# Shaping a nanobody against an alkylphosphonate utilization protein

The target is an alkylphosphonate utilization protein from Bdellovibrionota, or possibly one domain of it. The site is a patch of beta strands and neighbouring loops, offering exposed backbone, hydrophobic side chains and scattered charges.

Target sequence: MSEQNHNCPECNSSNTYPDGNMWACPECFHEWNPQAQDNPGDSTSSSESTPAFLDANGVPLSTGDTVATTKDLKMGKDTIKSGTKVKNIRLLDDPVDGHDIACKLPGHGSIYLKCSVVKKLS

The binder is a nanobody of 120 residues, with binding loops CDR1, CDR2 and CDR3.

Starting sequence: EVQLVESGGGLVQPGGSLRLSCTTSTSIRRFVEVGWYRQAPGKQRELVASIMIADWTEYADSMKGRFTISRDNARNTVFLEMNNLTTEDTAVYYCNAQSNYAYYPSYNYWGQGTQVTVSS

Predicted complex (target, then binder):
Amino acid sequence: MSEQNHNCPECNSSNTYPDGNMWACPECFHEWNPQAQDNPGDSTSSSESTPAFLDANGVPLSTGDTVATTKDLKMGKDTIKSGTKVKNIRLLDDPVDGHDIACKLPGHGSIYLKCSVVKKLS
Amino acid sequence: EVQLVESGGGLVQPGGSLRLSCTTSTSIRRFVEVGWYRQAPGKQRELVASIMIADWTEYADSMKGRFTISRDNARNTVFLEMNNLTTEDTAVYYCNAQSNYAYYPSYNYWGQGTQVTVSS
Repeated sequence: MSEQNHNCPECNSSNTYPDGNMWACPECFHEWNPQAQDNPGDSTSSSESTPAFLDANGVPLSTGDTVATTKDLKMGKDTIKSGTKVKNIRLLDDPVDGHDIACKLPGHGSIYLKCSVVKKLS
Repeated sequence: EVQLVESGGGLVQPGGSLRLSCTTSTSIRRFVEVGWYRQAPGKQRELVASIMIADWTEYADSMKGRFTISRDNARNTVFLEMNNLTTEDTAVYYCNAQSNYAYYPSYNYWGQGTQVTVSS
């Protein structure tokens, strides 16, 4: 019954893989926690009313800011080098798989990033 | 498996209009950028228009004012409205979706293409 079969609950793909405490599907990019009990989205107290967009040093970010990456970011075989400058970021109130920045990078195209891996430059 | 399905191509007279659709098999929000490219016979594939999740749009200079890209997240669909078509717009139009996340492998998906023919 519990034979470690973690098919994606969205698309039922068997190509899923573990990512930290979560599982991820490379087909539809869904993430879930197989150890958590399923709740219909009512399990969290309503005390958080605004998302926090803090850079790697805890400095608040805004849409339009210029940031730099704080470490090498691996994307399969490609790598975005530490210190890469990213202009005119867009913050996402509804993050996509934990990624709360949308931006364009020279040489890498459009990418989703996390605030935790950038630092504000100005 | 991610699939992109284009529709809306066909034959149209010069000055006419067409609306292309590209529907994704999964949530379109998961793609950082979705766009349209075209390839005319004997020419290289070129960007027509693209749209990011944050509603950034980009158009090739020659398409500005005639083409409009838009996105409907509820239908998982990106549209390209093409107006004032000329014979120079005759090409196969391809949908492209990009999934680029930090710490994840990048994926780049293409549809099979839809033919647009502008002929008097």

Residues are numbered sequentially along each chain, without an antibody numbering scheme. Every structure and every verdict on binding here comes from computation, not experiment. Each design is made from the best one so far, the incumbent, and judged against it.

## CDR3 and CDR1 at the edge of the site

Problem: Is Y104R, in CDR3, affinity-enhancing, affinity-reducing or affinity-neutral?

Solution: Affinity-enhancing, by prediction. The tyrosine only grazes target K74, M75 and G76, whereas arginine forms salt bridges with target E31 and D97. A positive charge probably suits this acidic patch. Binder R30 also gains a salt bridge to target E10, and binder V2 meets target C28. Y104R is carried forward.

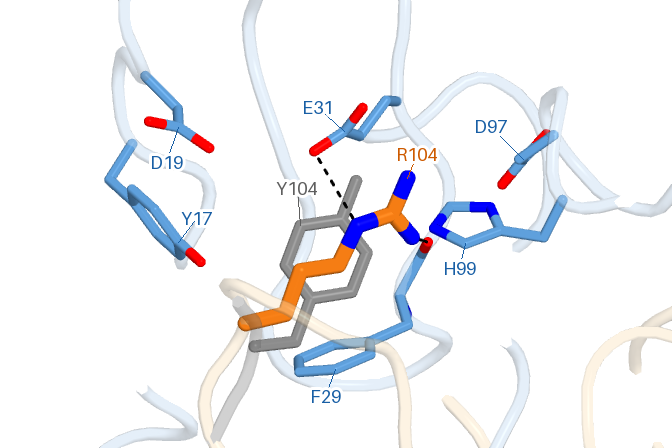
Y104R, with the old side chain gray, the new one orange and target residues, including F29, E31, D97 and H99, blue. Dashes in these pictures mark polar contacts in a single prediction; some don't hold up in repeat predictions, and the text doesn't count them.

Problem: Does Y109R, in CDR3, retain, exceed or fall short of the incumbent's binding?

Solution: It is predicted to fall short. Tyrosine hydrogen-bonds to the backbone of target C28, while arginine merely brushes target E27. Binder R30 also trades target E10 for target F29. A nearby acid seemingly does not ensure that arginine finds a partner, and the tyrosine stays.

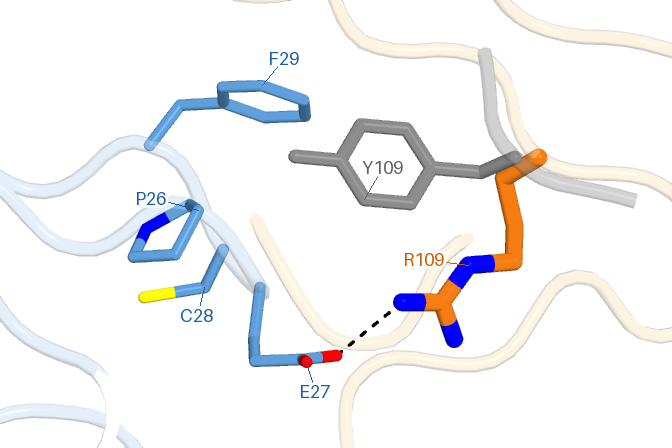
Y109R beside target P26, E27, C28 and F29.

Problem: Is F31I, in CDR1, favourable or unfavourable for binding?

Solution: Unfavourable in the model, so it is dropped. Either side chain only skims target Y112, but binder R29 loses its backbone hydrogen bond to that residue and its packing against target D94. The phenylalanine may help hold CDR1 in shape for its neighbours.

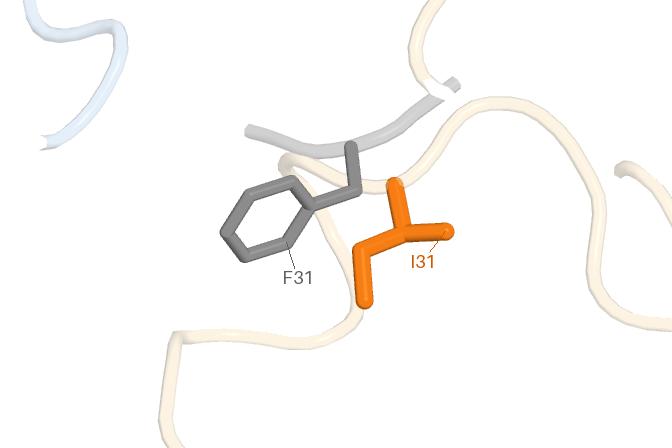
F31I, with no target residue near enough to draw.

Problem: Would you say that T26G, in CDR1, tends to improve or spoil binding?

Solution: It seems to do neither in the prediction, and the incumbent stands. Glycine gives up threonine's contact with target C28. Binder V2 also leaves that cysteine, and binder R30 loses its salt bridge to target E10, which suggests that these outlying contacts contribute little.

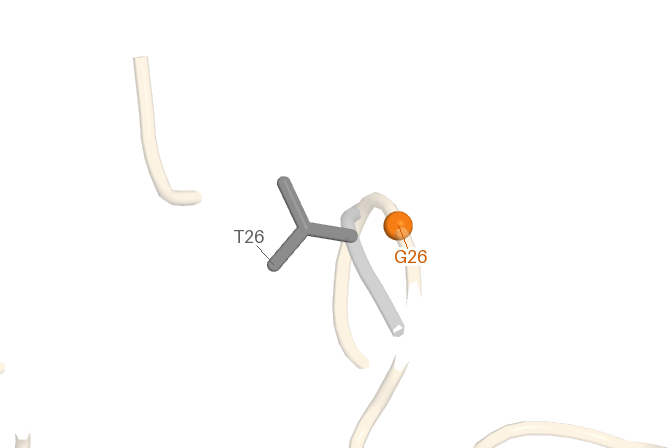
T26G, with the old binder laid onto the new pose and no target residue near enough to draw.

## CDR3 along the target's strands

Problem: Does binding get worse or better with Q98L and Y101F together in CDR3?

Solution: Far better, the prediction says, and both are carried forward. Glutamine had no stable partner, whereas leucine rests against target S110. Phenylalanine keeps tyrosine's contacts with target V96, H99 and Y112, and binder N100 gains a hydrogen bond to the backbone of target H108. The new leucine contact is a plausible cause, but this design alone cannot divide the credit.

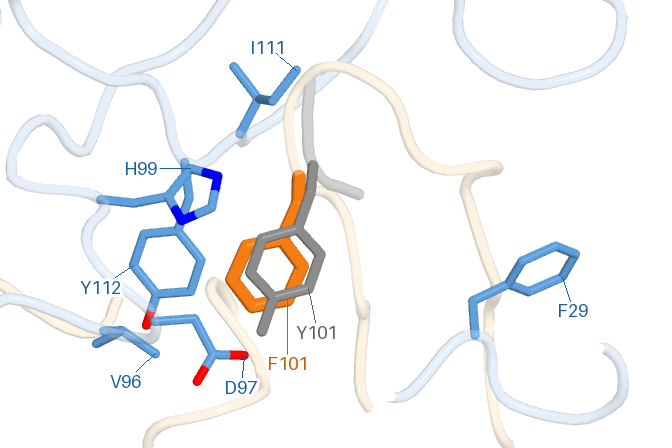
Y101F among target F29, V96, D97, H99, I111 and Y112.

Problem: How would you categorise Y109F: affinity-enhancing, affinity-reducing or affinity-neutral?

Solution: Affinity-neutral, as computed, and it is not kept. In this incumbent the tyrosine only brushes target C28, and phenylalanine settles against target F29. Taken with Y109R, this suggests that an aromatic ring suits the position and the hydroxyl is dispensable.

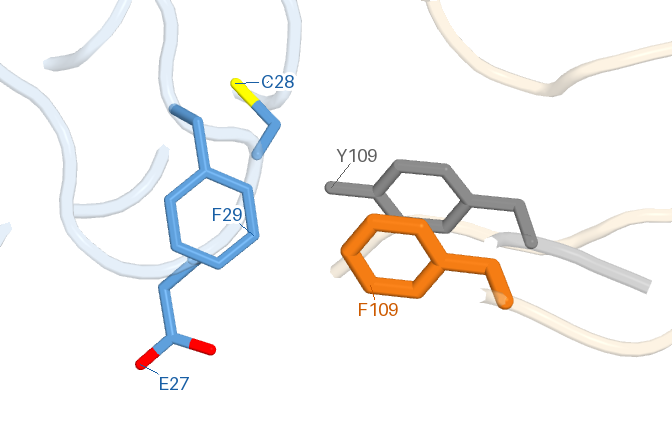
Y109F beside target E27, C28 and F29.

Problem: With Y103D in CDR3, does the design retain, exceed or fall short of the incumbent's binding?

Solution: It is expected to exceed it. Tyrosine lay against target L73, with a backbone hydrogen bond to target K74. Aspartate exchanges these for a hydrogen bond to target H99, while binder A102 gains target L113 and binder P105 gains target M75. A short hydrogen-bond acceptor may suit the histidine and let the loop settle. Y103D joins the incumbent.

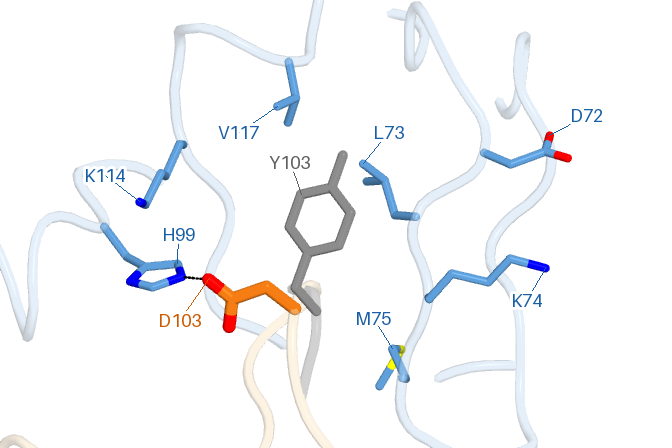
Y103D with target residues including L73, K74, M75, H99 and K114.

## Around target Y112 and the CDR2 face

Problem: For binding, is I53V in CDR2 favourable or unfavourable?

Solution: Neither; it looks neutral in the model. Valine keeps isoleucine's contact with target Y112 and adds target L92. Either branched hydrophobic side chain appears adequate, and isoleucine stays.

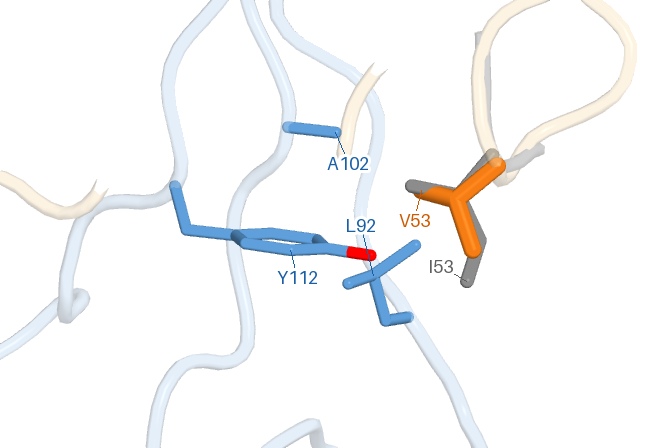
I53V near target L92, A102 and Y112, with the old binder laid onto the new pose.

Problem: Does F101L, in CDR3, tend to improve or spoil binding?

Solution: It tends to spoil predicted binding, and is discarded. Leucine touches target V96, H99 and Y112 just as phenylalanine does. Binder P105 loses target M75, yet the loop gains backbone hydrogen bonds, so the contacts offer no clear explanation. Perhaps a flat ring fits against the target's histidine and tyrosine more closely than a branched chain can.

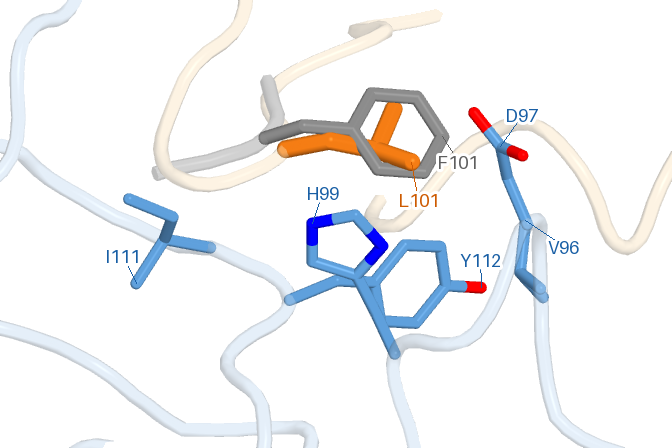
F101L among target V96, D97, H99, I111 and Y112.

Problem: Can you tell whether binding gets worse or better with M52Y, in CDR2?

Solution: Worse, according to the model. Methionine lies across target A102, C103, K104 and S110, while tyrosine finds no lasting contact. A flexible chain can probably follow this strand surface where a rigid ring cannot. Methionine stays.

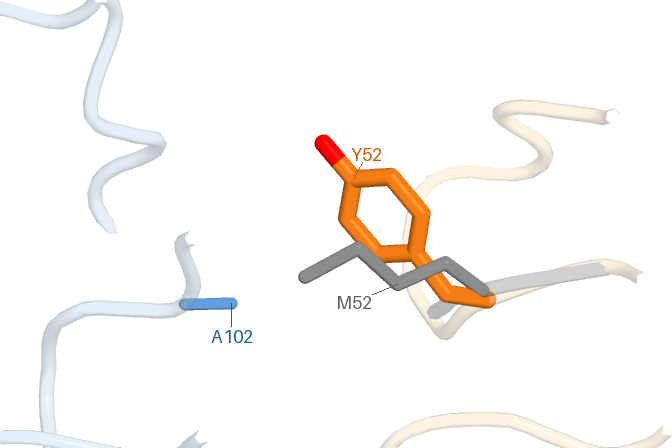
M52Y near target A102, with the old binder laid onto the new pose.

Problem: Is A54G, in CDR2, affinity-enhancing, affinity-reducing or affinity-neutral?

Solution: Affinity-neutral, by prediction. Removing the methyl group reduces the contact with target R90 to a glancing one, apparently at little cost. The incumbent keeps alanine.

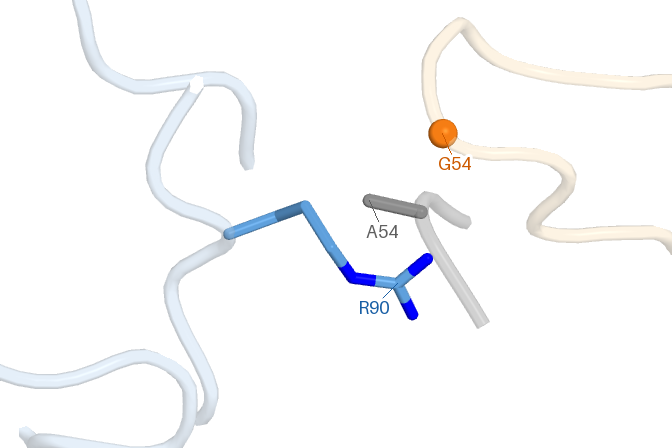
A54G beside target R90.

Problem: Does R29I, in CDR1, retain, exceed or fall short of the incumbent's binding?

Solution: It is predicted to retain it, and is not adopted. Isoleucine loses all of arginine's contacts with target D94, including the salt bridge, but still touches target V96 and keeps the backbone hydrogen bond to target Y112. The charge pair may be worth little because water competes for both partners.

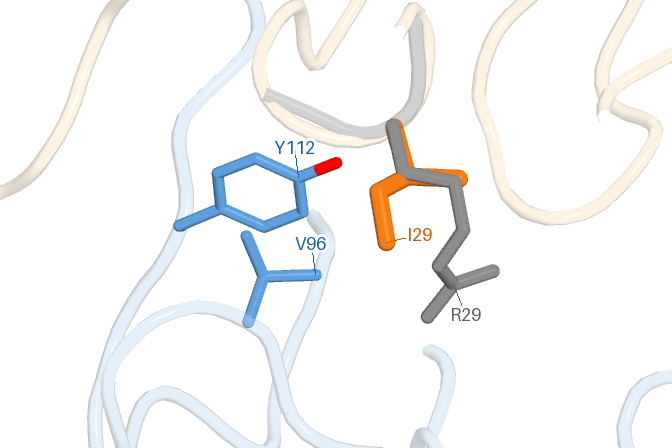
R29I near target V96 and Y112, with the old binder laid onto the new pose.

Problem: Is W56Q, in CDR2, favourable or unfavourable for binding?

Solution: Favourable, as modelled, and it is carried forward. Tryptophan covers target N88, C103 and K104, whereas glutamine leans on target R90. The contacts alone do not explain the gain, though a smaller polar side chain may be easier to accommodate near the target's charged R90 and K104.

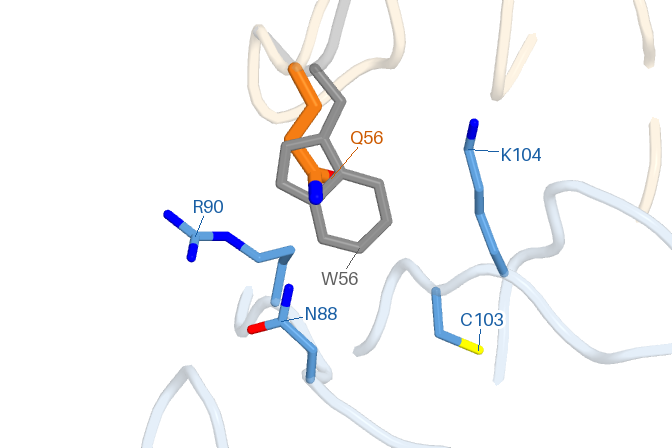
W56Q beside target N88, R90, C103 and K104.

Problem: Would you expect V32L, in CDR1, to improve or spoil binding?

Solution: It is predicted to spoil it badly, so valine stays. Both residues meet target S110, I111 and Y112, but binder Q56 now loses target R90 and binder P105 loses target M75. New contacts from binder R30, including a salt bridge to target D97, do not compensate. The longer leucine may act as a wedge, shifting the binder on the strand.

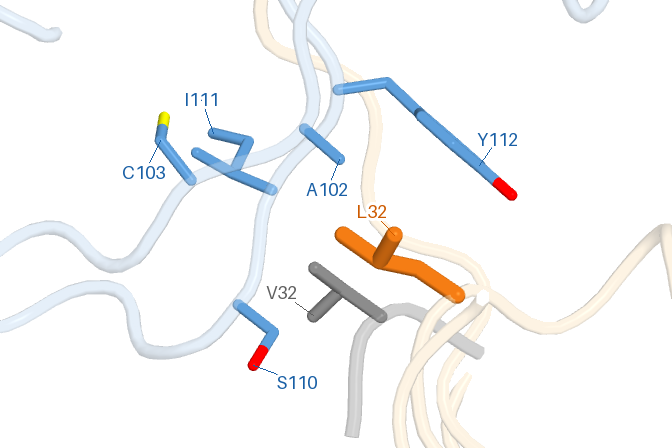
V32L among target A102, C103, S110, I111 and Y112.

## The body of the CDR3 loop

Problem: Does binding get worse or better when N100P and F101W come together?

Solution: Far worse, by prediction, and neither is kept. The design cannot be placed reliably on the target, so its contacts are unknown. In the incumbent, binder N100 touches target I111, hydrogen-bonds to the backbone of target H108 and S110, and pairs its own backbone with that of target Y112. Proline lacks both the side-chain amide and the backbone NH, while tryptophan might crowd phenylalanine's place against target V96, H99 and Y112. Either change, or both, could be responsible.

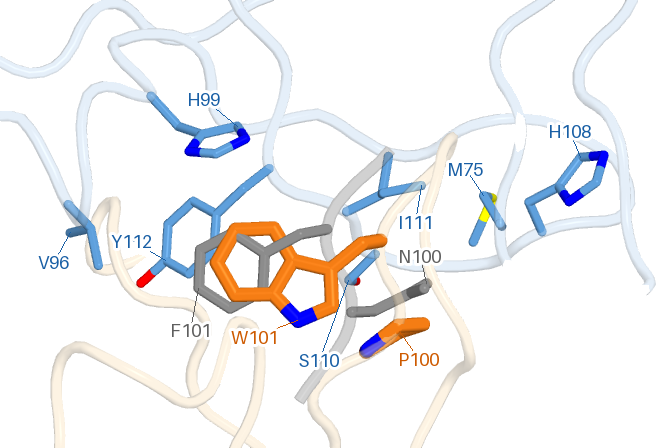
N100P and F101W laid onto the earlier design's pose, with target residues including V96, H99, H108, S110 and Y112.

Problem: Where does P105E belong: affinity-enhancing, affinity-reducing or affinity-neutral?

Solution: Affinity-neutral, as computed. Proline rests on target M75 and G76, which glutamate scarcely reaches, and binder R30 gains a salt bridge to target D97. The proline contact may be minor, or its loss may be offset. The incumbent stands.

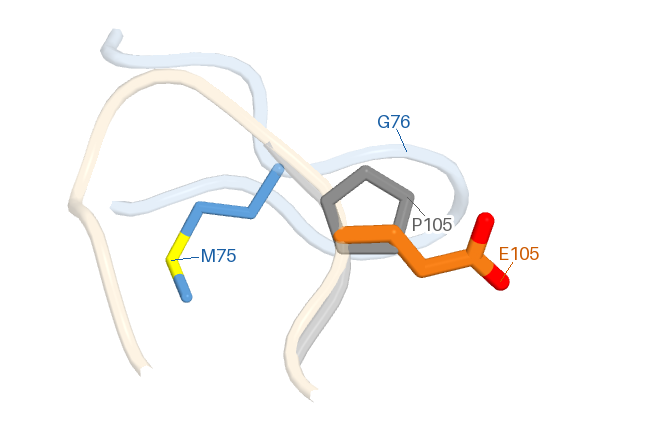
P105E beside target M75 and G76.

Problem: Does F101Y, restoring the starting residue, retain, exceed or fall short of the incumbent's binding?

Solution: It retains it in the model, and phenylalanine stays. Both rings contact target V96, H99 and Y112, so the hydroxyl seems unimportant. This points to Q98L as the likely source of the large gain when it was paired with Y101F.

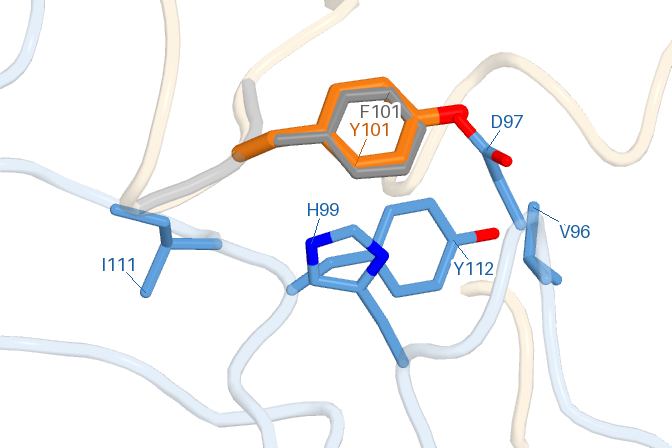
F101Y among target V96, D97, H99, I111 and Y112.

Problem: Is L98A favourable or unfavourable for binding?

Solution: Unfavourable, by prediction, so leucine stays. Alanine loses leucine's contact with target S110. Since the original glutamine also made no lasting contact, the position probably needs both reach and hydrophobic character.

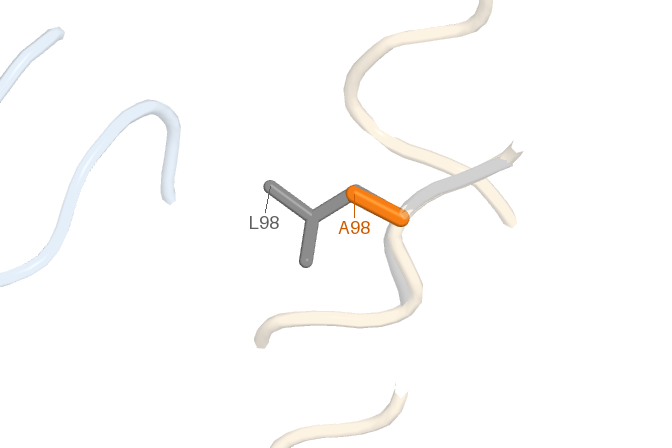
L98A, with the old binder laid onto the new pose and no target residue near enough to draw.

## The whole interface

The best design overall carries W56Q, Q98L, Y101F, Y103D and Y104R. It is predicted to bind far better than the start, and its interface is modelled with confidence.

Final sequence: EVQLVESGGGLVQPGGSLRLSCTTSTSIRRFVEVGWYRQAPGKQRELVASIMIADQTEYADSMKGRFTISRDNARNTVFLEMNNLTTEDTAVYYCNALSNFADRPSYNYWGQGTQVTVSS

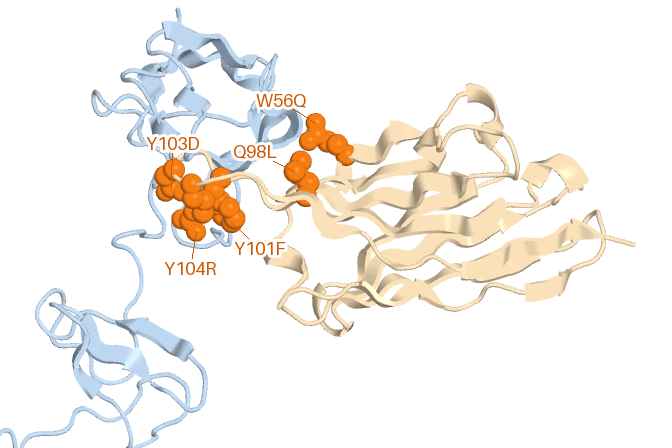
The final complex, with the target pale blue, the binder pale orange and side chains that differ from the start as orange spheres.

What does this target want from a binder? The predictions favour a close fit along the target strand from H108 to L113. Binder N100 and A102 pair their backbones with target Y112, while a compact valine at binder position 32, a flexible methionine at 52 and a leucine at 98 gather around target S110. Binder position 101 does well with either phenylalanine or tyrosine against target V96, H99 and Y112.

Around that centre, the predictions favour polar side chains on the binder: aspartate at 103 for target H99, arginine at 104 for target D97, and glutamine at 56 beside target R90. They also favour keeping aromatic rings at binder positions 31 and 109, despite their modest contacts. Binder positions 26, 29, 53, 54 and 105 each tolerate the one alternative tried.

The changes they disfavour in the binder are extra length at 32, a tyrosine ring at 52, a short side chain at 98, an aliphatic replacement at 31 or 101, arginine at 109, and proline at 100 combined with tryptophan at 101.